# Tuning an antibody against Tim50

The target is the mitochondrial import inner membrane translocase subunit Tim50 of *Dictyostelium discoideum*: PGGKKYTLVIDIDALTEITKTSKYPTLYKRAGLDFFLDHLRKDYEIYLYFNGNIPQNKYEQLQFKIDTNGKYFTGLLYPETGIKERNQFSKKIEMLDRDPSKVIFIDAASPYDHPNVINIGKFKSNSKDKLLIELLPVLESF

The starting antibody Fv is: VH: EVQLVESGGGLVQPGGSLRLSCAASGFTFSSYSMNWVRQAPGKGLEWVSYISSSGSYIYYADSVKGRFTISRDNAKNSLSLQMNSLRDEDTAVYYCARESIDWDAYGMDVWGQGTTVTVSS VL: DIQMTQSPSSVSASVGDRVTITCRASQGISSWLAWYQQKPGKAPKFLIYAASSLQSGVPSRFSGSGSGTDFTLTISSLQPEDFATYYCQQAHSFPYTFGGGTKVEIK

Backbone model:
């Protein structure tokens, strides 16, 4: 089959910021997000990772705001119920039944103890950074 | 005037099947995730199943996985629960419940009055 | 699965009394907890979301508190219409789970 060579796991906080100035939250996308995901989905399986601060019943709404047509993400990942432990990504990667050396994690926070982690920091909506676009050559070199 | 009305309950023998329906009115049904929650006689509340607003995300309690199927028809404003291989412990009042769409609200903000399922030999 | 342990199972109280009901999660659920009131023969009514926020139309004598694993529902001055069974429910992860309920009886 035409399987993809690598799997990319991306922390939602590296891609978006959710702010609330009223009853309804606003989701801001990091610069170049749509181009980044559309470009990479051709060669990567892409999983969106939800950290433990978002209840599971909001996942569909957030996924829809980022990937309205369902074309970017292969699936979703999230921590074990109620647990924000250092090694949760490693445990979730193991549950994917993938070769861990071919799974790349794009993290928004301090590095996890995983060899293929790229940390680009949490996105803040007042940022004009181009980090997603600058990351593309790195991801293409694998 | 937001309403949820369940129907389809009744008496059935173990191993039998029933299909519950929930008719929604007074709100945009297709914007809301929905739940089934049951309550056995004299007992507490037990969550049964969840279906997202589009129908793309579905979850079940372990006690009903493989036997119950939740579905929705957004064109008809209806939620359904197909219940197969029924057991004595499935005897309960079954409630249809609407998930809140308020970002900060975590829970089921509208409930029907329930429909009774009795599984007895 | 997250187990929700609710106590007491029942309480008898007089009108005007302060009533406190507790709910404990087997794992951390942040503040993603709801409280419901159920009167005999009726469907549950949504009272409190996000552990401490009152649903519209709920009297101010109801309050909720807590985060993580330990949560409390308080009725500051019990009224005759508050005679009911109260349930907590975690809304963090599927499967959703409810506490066992607390029956508040007015004496």
């Amino acid at each position: 089959p035409g399987g993809k060579k690598y799997t990319l796991v991306i922390d939602i906080d590296a891609l978006t910021e959710i702010t609330k100035t009223s009853k309804y939250p606003t989701l801001y996308k990091r610069a170049g997000l749509d181009f980044f995901l559309d470009h990479l989905r051709k060669d990567y399986e892409i999983y969106l990772y939800f950290n433990g601060n978002i209840p599971q019943n909001k996942y569909e709404q957030l996924q829809f705001k980022i990937d309205t047509n369902g074309k970017y993400f292969t699936g979703l990942l999230y921590p074990e119920t109620g647990i924000k432990e250092r090694n949760q990504f490693s445990k979730k990667i193991e549950m994917l039944d993938r070769d861990p050396s071919k799974v790349i994690f794009i993290d928004a926070a301090s590095p996890y103890d995983h060899p293929n982690v790229i940390n680009i920091g949490k996105f803040k909506s007042n940022s004009k950074d181009k980090l997603l676009i600058e990351l593309l050559p790195v991801l293409e070199s694998f | 005037e937001v309403q949820l009305v369940e129907s389809g309950g009744g008496l059935v023998q173990p191993g039998g099947s029933l299909r519950l329906s929930c008719a929604a009115s007074g709100f945009t049904f297709s914007s809301y995730s929905m739940n089934w929650v049951r309550q056995a006689p004299g007992k507490g509340l037990e969550w049964v199943s969840y279906i997202s607003s589009s129908g793309s995300y579905i979850y079940y309690a372990d006690s009903v996985k493989g036997r119950f199927t939740i579905s929705r028809d957004n064109a008809k404003n209806s939620l359904s629960l197909q219940m197969n291989s029924l057991r004595d412990e499935d005897t309960a009042v079954y409630y249809c419940a609407r998930e809140s769409i308020d970002w900060d609200a975590y829970g089921m903000d509208v409930w029907g009055q329930g429909t009774t399922v009795t599984v007895s030999s | 699965d997250i187990q929700m342990t609710q106590s007491p199972s029942s309480v008898s109280a007089s009108v005007g009394d302060r009533v406190t009901i507790t709910c404990r999660a087997s794992q951390g659920i942040s503040s993603w907890l709801a409280w419901y009131q159920q009167k005999p023969g009726k469907a549950p009514k949504f009272l409190i979301y996000a552990a401490s926020s009152l649903q519209s139309g709920v009297p101010s004598r109801f309050s909720g508190s807590g985060s993580g694993t330990d949560f409390t529902l308080t009725i500051s001055s019990l009224q005759p219409e508050d005679f009911a069974t109260y349930y907590c429910q975690q809304a963090h992860s599927f499967p959703y789970t409810f506490g066992g309920g607390t029956k508040v009886e007015i004496k």

The site centers on the target's Q56–Q63 helix, flanked by loops carrying K20–P25, G52–P55 and Y78–T81. Antibody residues are marked HC (heavy chain) or LC (light chain), and unmarked residues belong to the target. Numbering is sequential along each chain. All structures and binding effects here are a prediction model's plausible guesses, not measurements.

Each variant is built on the template, the best design so far.

## Variant 1

The LC takes Q to N at position 27, W to G at 32, S to T at 93 and F to Y at 94. The original residues touch T81, P55, Q56 and N57.

Once these substitutions are in the sequence, predicted affinity is lower. No reliable pose emerges, though glycine plausibly leaves P55 without the cover LC W32 provides.

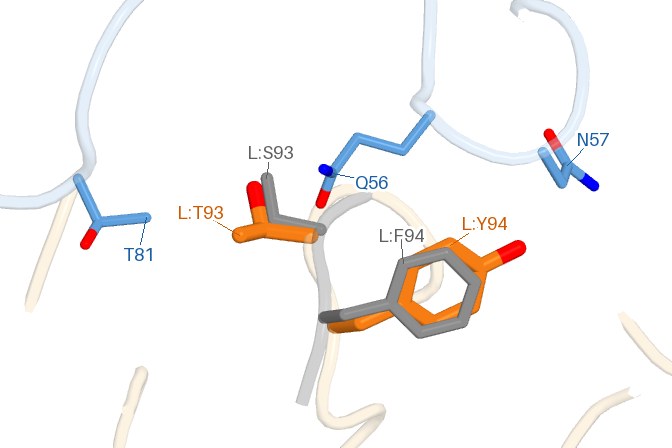
LC F to Y at 94 and S to T at 93 near Q56, N57 and T81, with old side chains gray, new ones orange and target residues blue. These views use one predicted model apiece and draw its polar contacts as dashes; the text goes by what most predictions agree on, which may be fewer bonds.

## Variant 2

The HC takes S to V at position 54, Y to H at 57, D to E at 102 and W to M at 103, and the LC takes F to S at 94. The first two originals hydrogen-bond to E60 and Q63, HC D102 pairs with K23, HC W103 nestles among I18, P25, K58, Q61 and L62, and LC F94 covers Q56 and N57.

With these in place, the modelled binder appears to underperform the template badly. Its placement is uncertain, and several lost aromatic and polar contacts may share the blame.

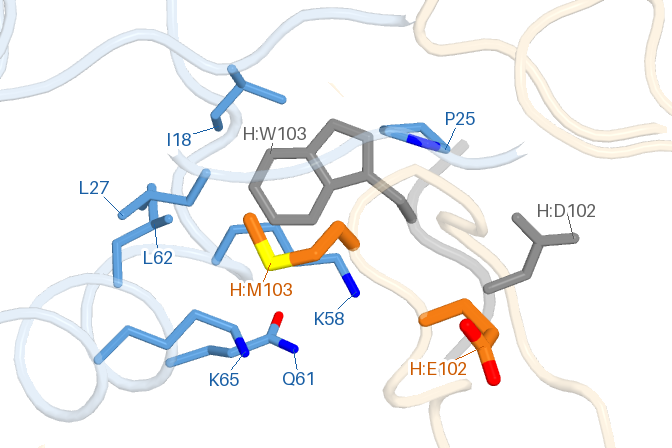
HC W to M at 103 and D to E at 102, with I18, P25, K58 and L62.

## Variant 3

The HC takes S to T at position 100 and A to S at 105, both grazing K58. The LC takes S to Y at 30, H to N at 92 and S to R at 93. LC S30 has no steady partner, LC H92 bonds backbone to backbone with Q56, and LC S93 brushes Q56 and T81.

Introduced together, these are a predicted improvement for binding and enter the template. LC Y30 lies against G52 and N53, while LC R93 hydrogen-bonds to the I54 backbone and rests on Q56 and Y78. Their longer reach may outweigh a lost salt bridge between HC D104 and K20, though neither is tested alone.

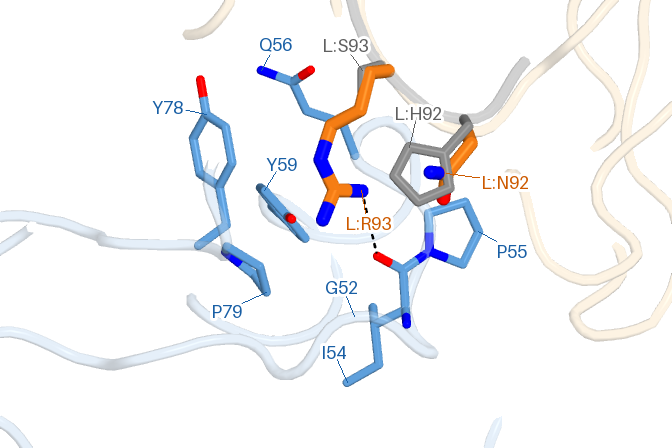
LC S to R at 93 and H to N at 92, with I54, Q56 and Y78.

## Variant 4

The HC takes Y to W at positions 50 and 106. HC Y50 skims N57, and HC Y106 leans on P55 and K58.

For this binder, computed association is on par with the template, which stays. HC W106 makes no steady contact, and some hydrogen bonds to E60 and Q63 vanish. The returning K20 salt bridge may compensate.

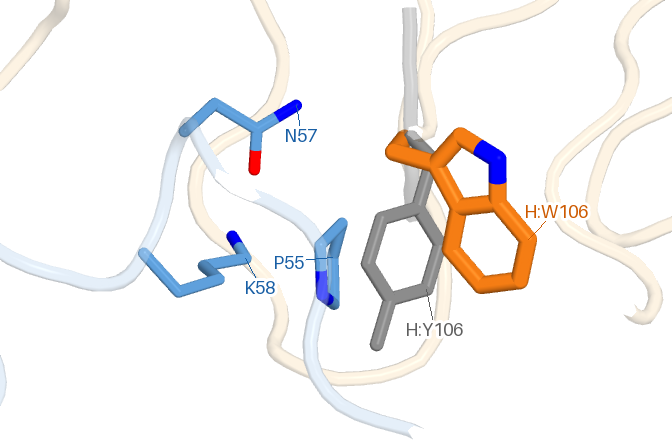
HC Y to W at 106, with P55, N57 and K58.

## Variant 5

HC W to E at position 103 accompanies LC N to S at 92. The tryptophan sits among I18, K20, P25, K58 and L62, and the asparagine's backbone bonds to Q56.

All told, this variant is predicted to bind far more weakly, with no dependable pose. Despite the nearby lysines, glutamate probably cannot replace a broad nonpolar ring, although the LC substitution may contribute.

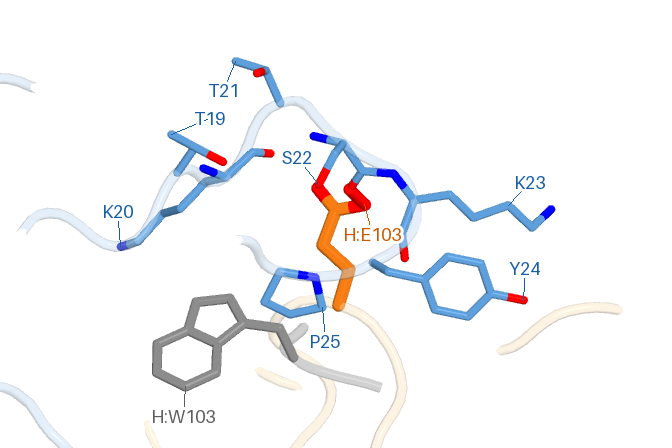
HC W to E at 103 beside the target's T19–P25 loop.

## Variant 6

The HC takes Y to W at position 50 and I to T at 101. The tyrosine grazes N57, and the isoleucine grazes Y24, K58 and Q61.

Once both are in, expected affinity is essentially unchanged, and neither is kept. HC W50 settles against N57 and the K20 salt bridge returns, perhaps offset by reduced contact with K23.

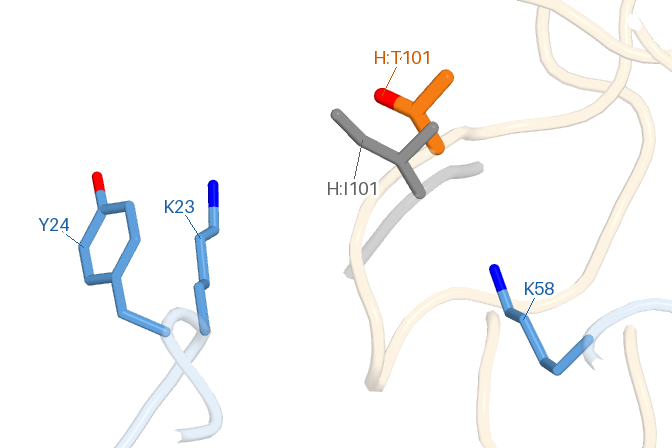
HC I to T at 101, with K23, Y24 and K58.

## Variant 7

The HC takes Y to W at position 50 and S to Y at 53, and the LC takes A to Y at 91. The old residues only skim N57, E60 and P55.

With these in place, the modelled binder appears to outbind the template and replaces it. HC W50 meets N57, HC Y53 meets E60 and LC Y91 meets P55, although HC E99 loses its bond to N57. The rings probably fill gaps around the helix, but their separate contributions are unknown.

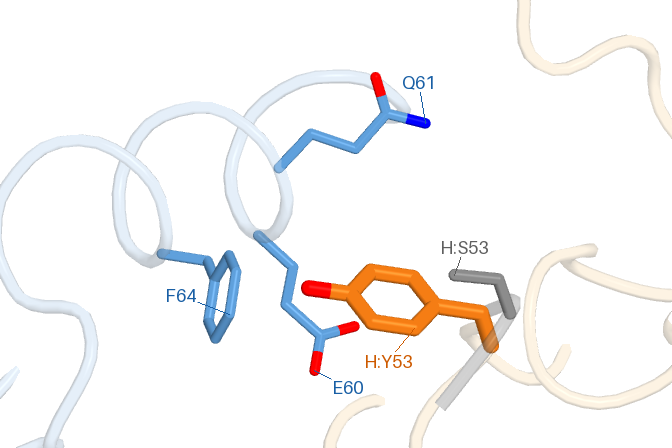
HC S to Y at 53, with E60, Q61 and F64.

## Variant 8

The HC takes S to H at position 33, which lacks a steady contact, and Y to F at 106, which now just brushes N57.

Introduced into this binder, the pair is predicted to be neutral and is not retained. HC H33 hydrogen-bonds to the N57 backbone, while HC W103 slips off I18, possibly cancelling the gain.

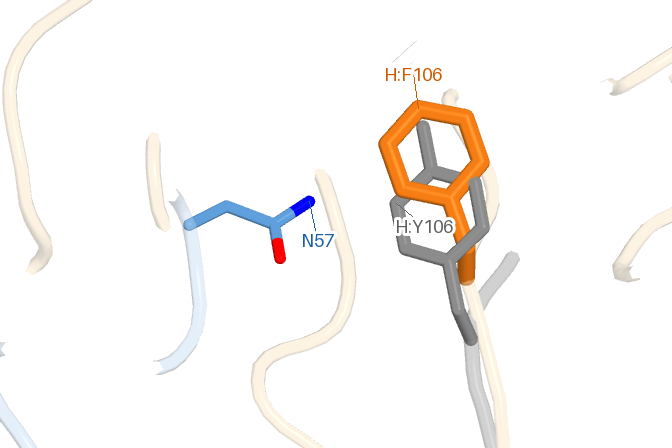
HC Y to F at 106 beside N57.

## Variant 9

HC I to T at position 101 now comes alone, replacing a side chain that lightly touches K58 and Q61.

For this binder, predicted association is on par with the template, which stays. Threonine merely grazes K23 and K58, suggesting a peripheral side chain.

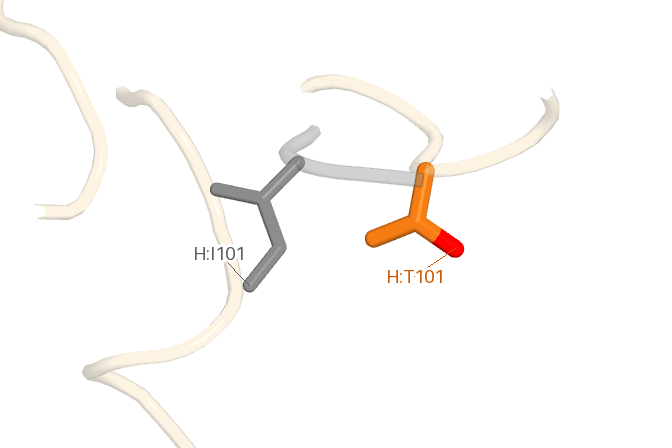
HC I to T at 101, with no target residue near enough to draw.

## Variant 10

HC Y to K at position 53 replaces the ring lying against E60.

All told, this variant is expected to bind much more weakly. No trustworthy pose explains why. Lysine might seem a natural partner for E60, but a flat packing surface may matter more here than opposite charge.

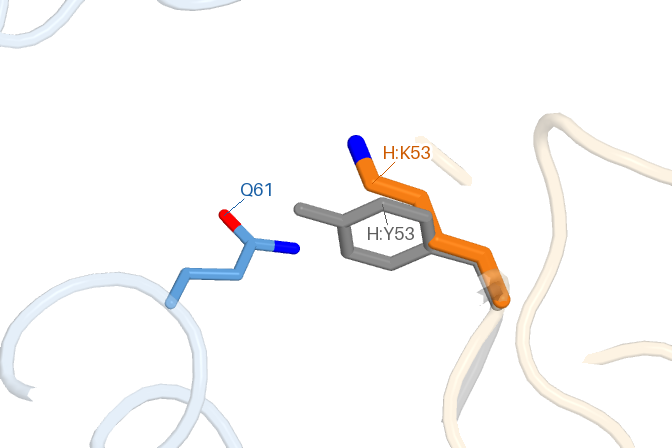
HC Y to K at 53 near Q61, with the old binder laid onto the new pose.

## Variant 11

HC S to H at position 33 now comes alone, replacing a serine with no steady partner.

Once it is in the sequence, predicted affinity is slightly higher, and it joins the template. Histidine bonds to the N57 backbone, HC E99 regains N57, and the HC I101 backbone bonds to Q61. These bonds also form in variant 8, so HC F106 may mask a small benefit there.

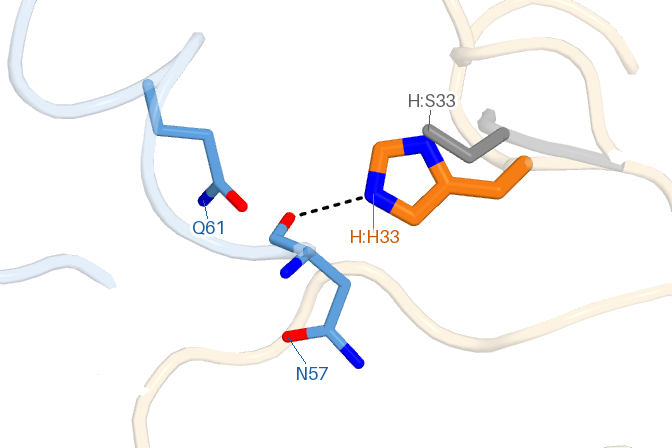
HC S to H at 33, with N57 and Q61.

## Variant 12

HC I to T at position 58 accompanies LC L to R at 54 and LC Q to L at 89. None of the originals steadily touches the target.

With these in place, the modelled binder appears to match the template, which stays. The replacements also lack steady contacts, which likely explains the tie.

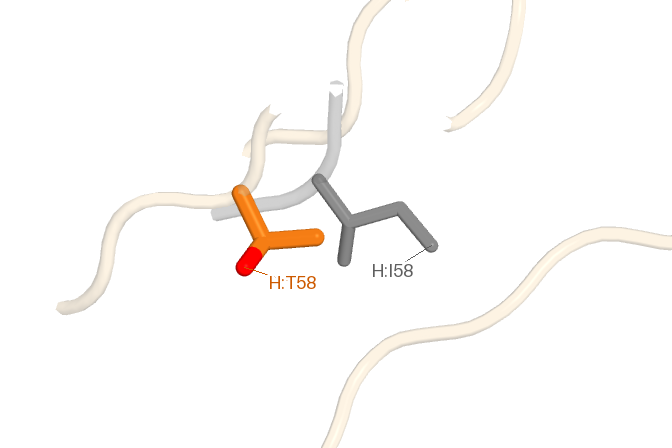
HC I to T at 58, with no target residue within drawing range.

## Variant 13

The HC takes H to N at position 33 and W to Y at 50, both contacting N57. The LC takes Y to A at 91, where the ring now skims P55–N57.

Introduced together, these are a predicted setback for binding. Both HC positions still contact N57, but hydrogen bonds to Q61, K58 and G52 disappear elsewhere. The larger residues may brace neighboring loops.

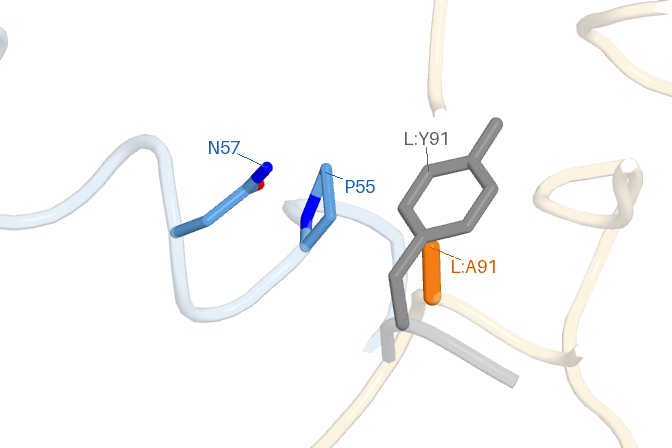
LC Y to A at 91, with P55 and N57.

## Variant 14

HC D to E at position 102 alters the partner of K23. The LC takes Y to H at 91, which skims P55–N57, and R to H at 93, which engages the target's I54, Q56, Y59 and Y78.

For this binder, computed association is disfavored relative to the template. HC E102 keeps the salt bridge and LC H91 bonds to N57, but LC H93 reaches only Q56 and T81. Losing arginine's network is a plausible cause, though it is not isolated.

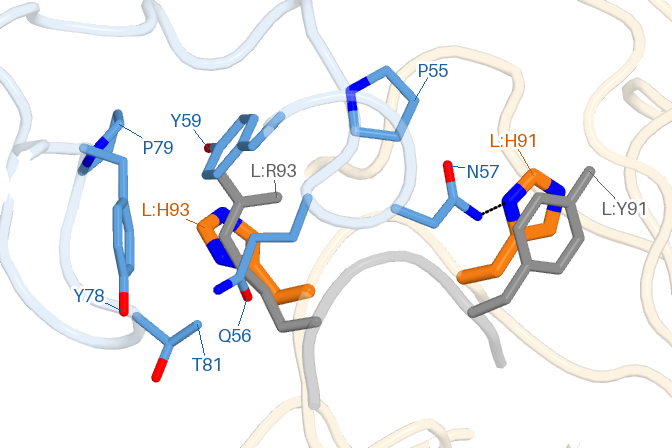
LC R to H at 93 and Y to H at 91, with the target's Q56, N57, Y59, Y78 and T81.

## The final design

Variant 11 is the best overall and is predicted to bind far better than the start, with moderate confidence in its modelled interface. It carries HC H33, W50, Y53, T100 and S105, plus LC Y30, Y91, N92 and R93.

Its sequence is: VH: EVQLVESGGGLVQPGGSLRLSCAASGFTFSSYHMNWVRQAPGKGLEWVSWISYSGSYIYYADSVKGRFTISRDNAKNSLSLQMNSLRDEDTAVYYCARETIDWDSYGMDVWGQGTTVTVSS VL: DIQMTQSPSSVSASVGDRVTITCRASQGIYSWLAWYQQKPGKAPKFLIYAASSLQSGVPSRFSGSGSGTDFTLTISSLQPEDFATYYCQQYNRFPYTFGGGTKVEIK

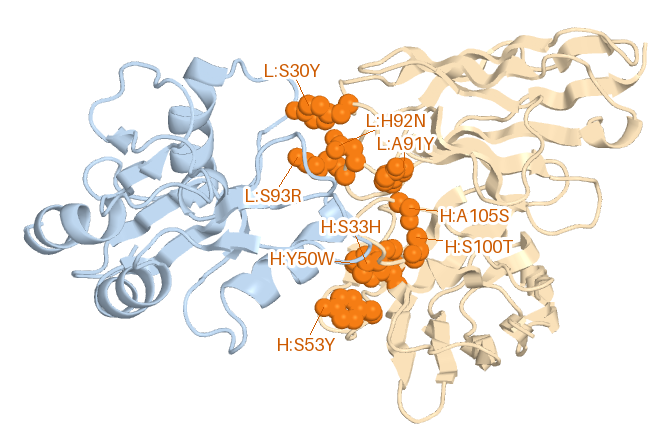
The final complex, with the target pale blue, the binder pale orange and substituted side chains as orange spheres.

## What this target wants

The predictions favor a helix enclosed by aromatic rings and hydrogen bonds. HC W103 covers the nonpolar patch at I18, P25 and L62, HC Y53 and HC Y57 lie against E60, and HC W50 and LC F94 meet N57. Polar side chains at HC 33, HC 99 and LC 96 bond to N57, while serines at HC 52 and 54 bond to E60.

On the flanks, they favor an acid at HC 102 for K23, aromatics at LC 30 and 32 over G52–P55, and a long hydrogen-bond donor, arginine, at LC 93.

They argue against lysine at HC 53 and, from combined substitutions only, against shrinking HC W103, LC W32 or LC R93, or trimming HC 33, HC 50 and LC 91 together. A nearby opposite charge appears to be a poor reason to give up a well-packed ring.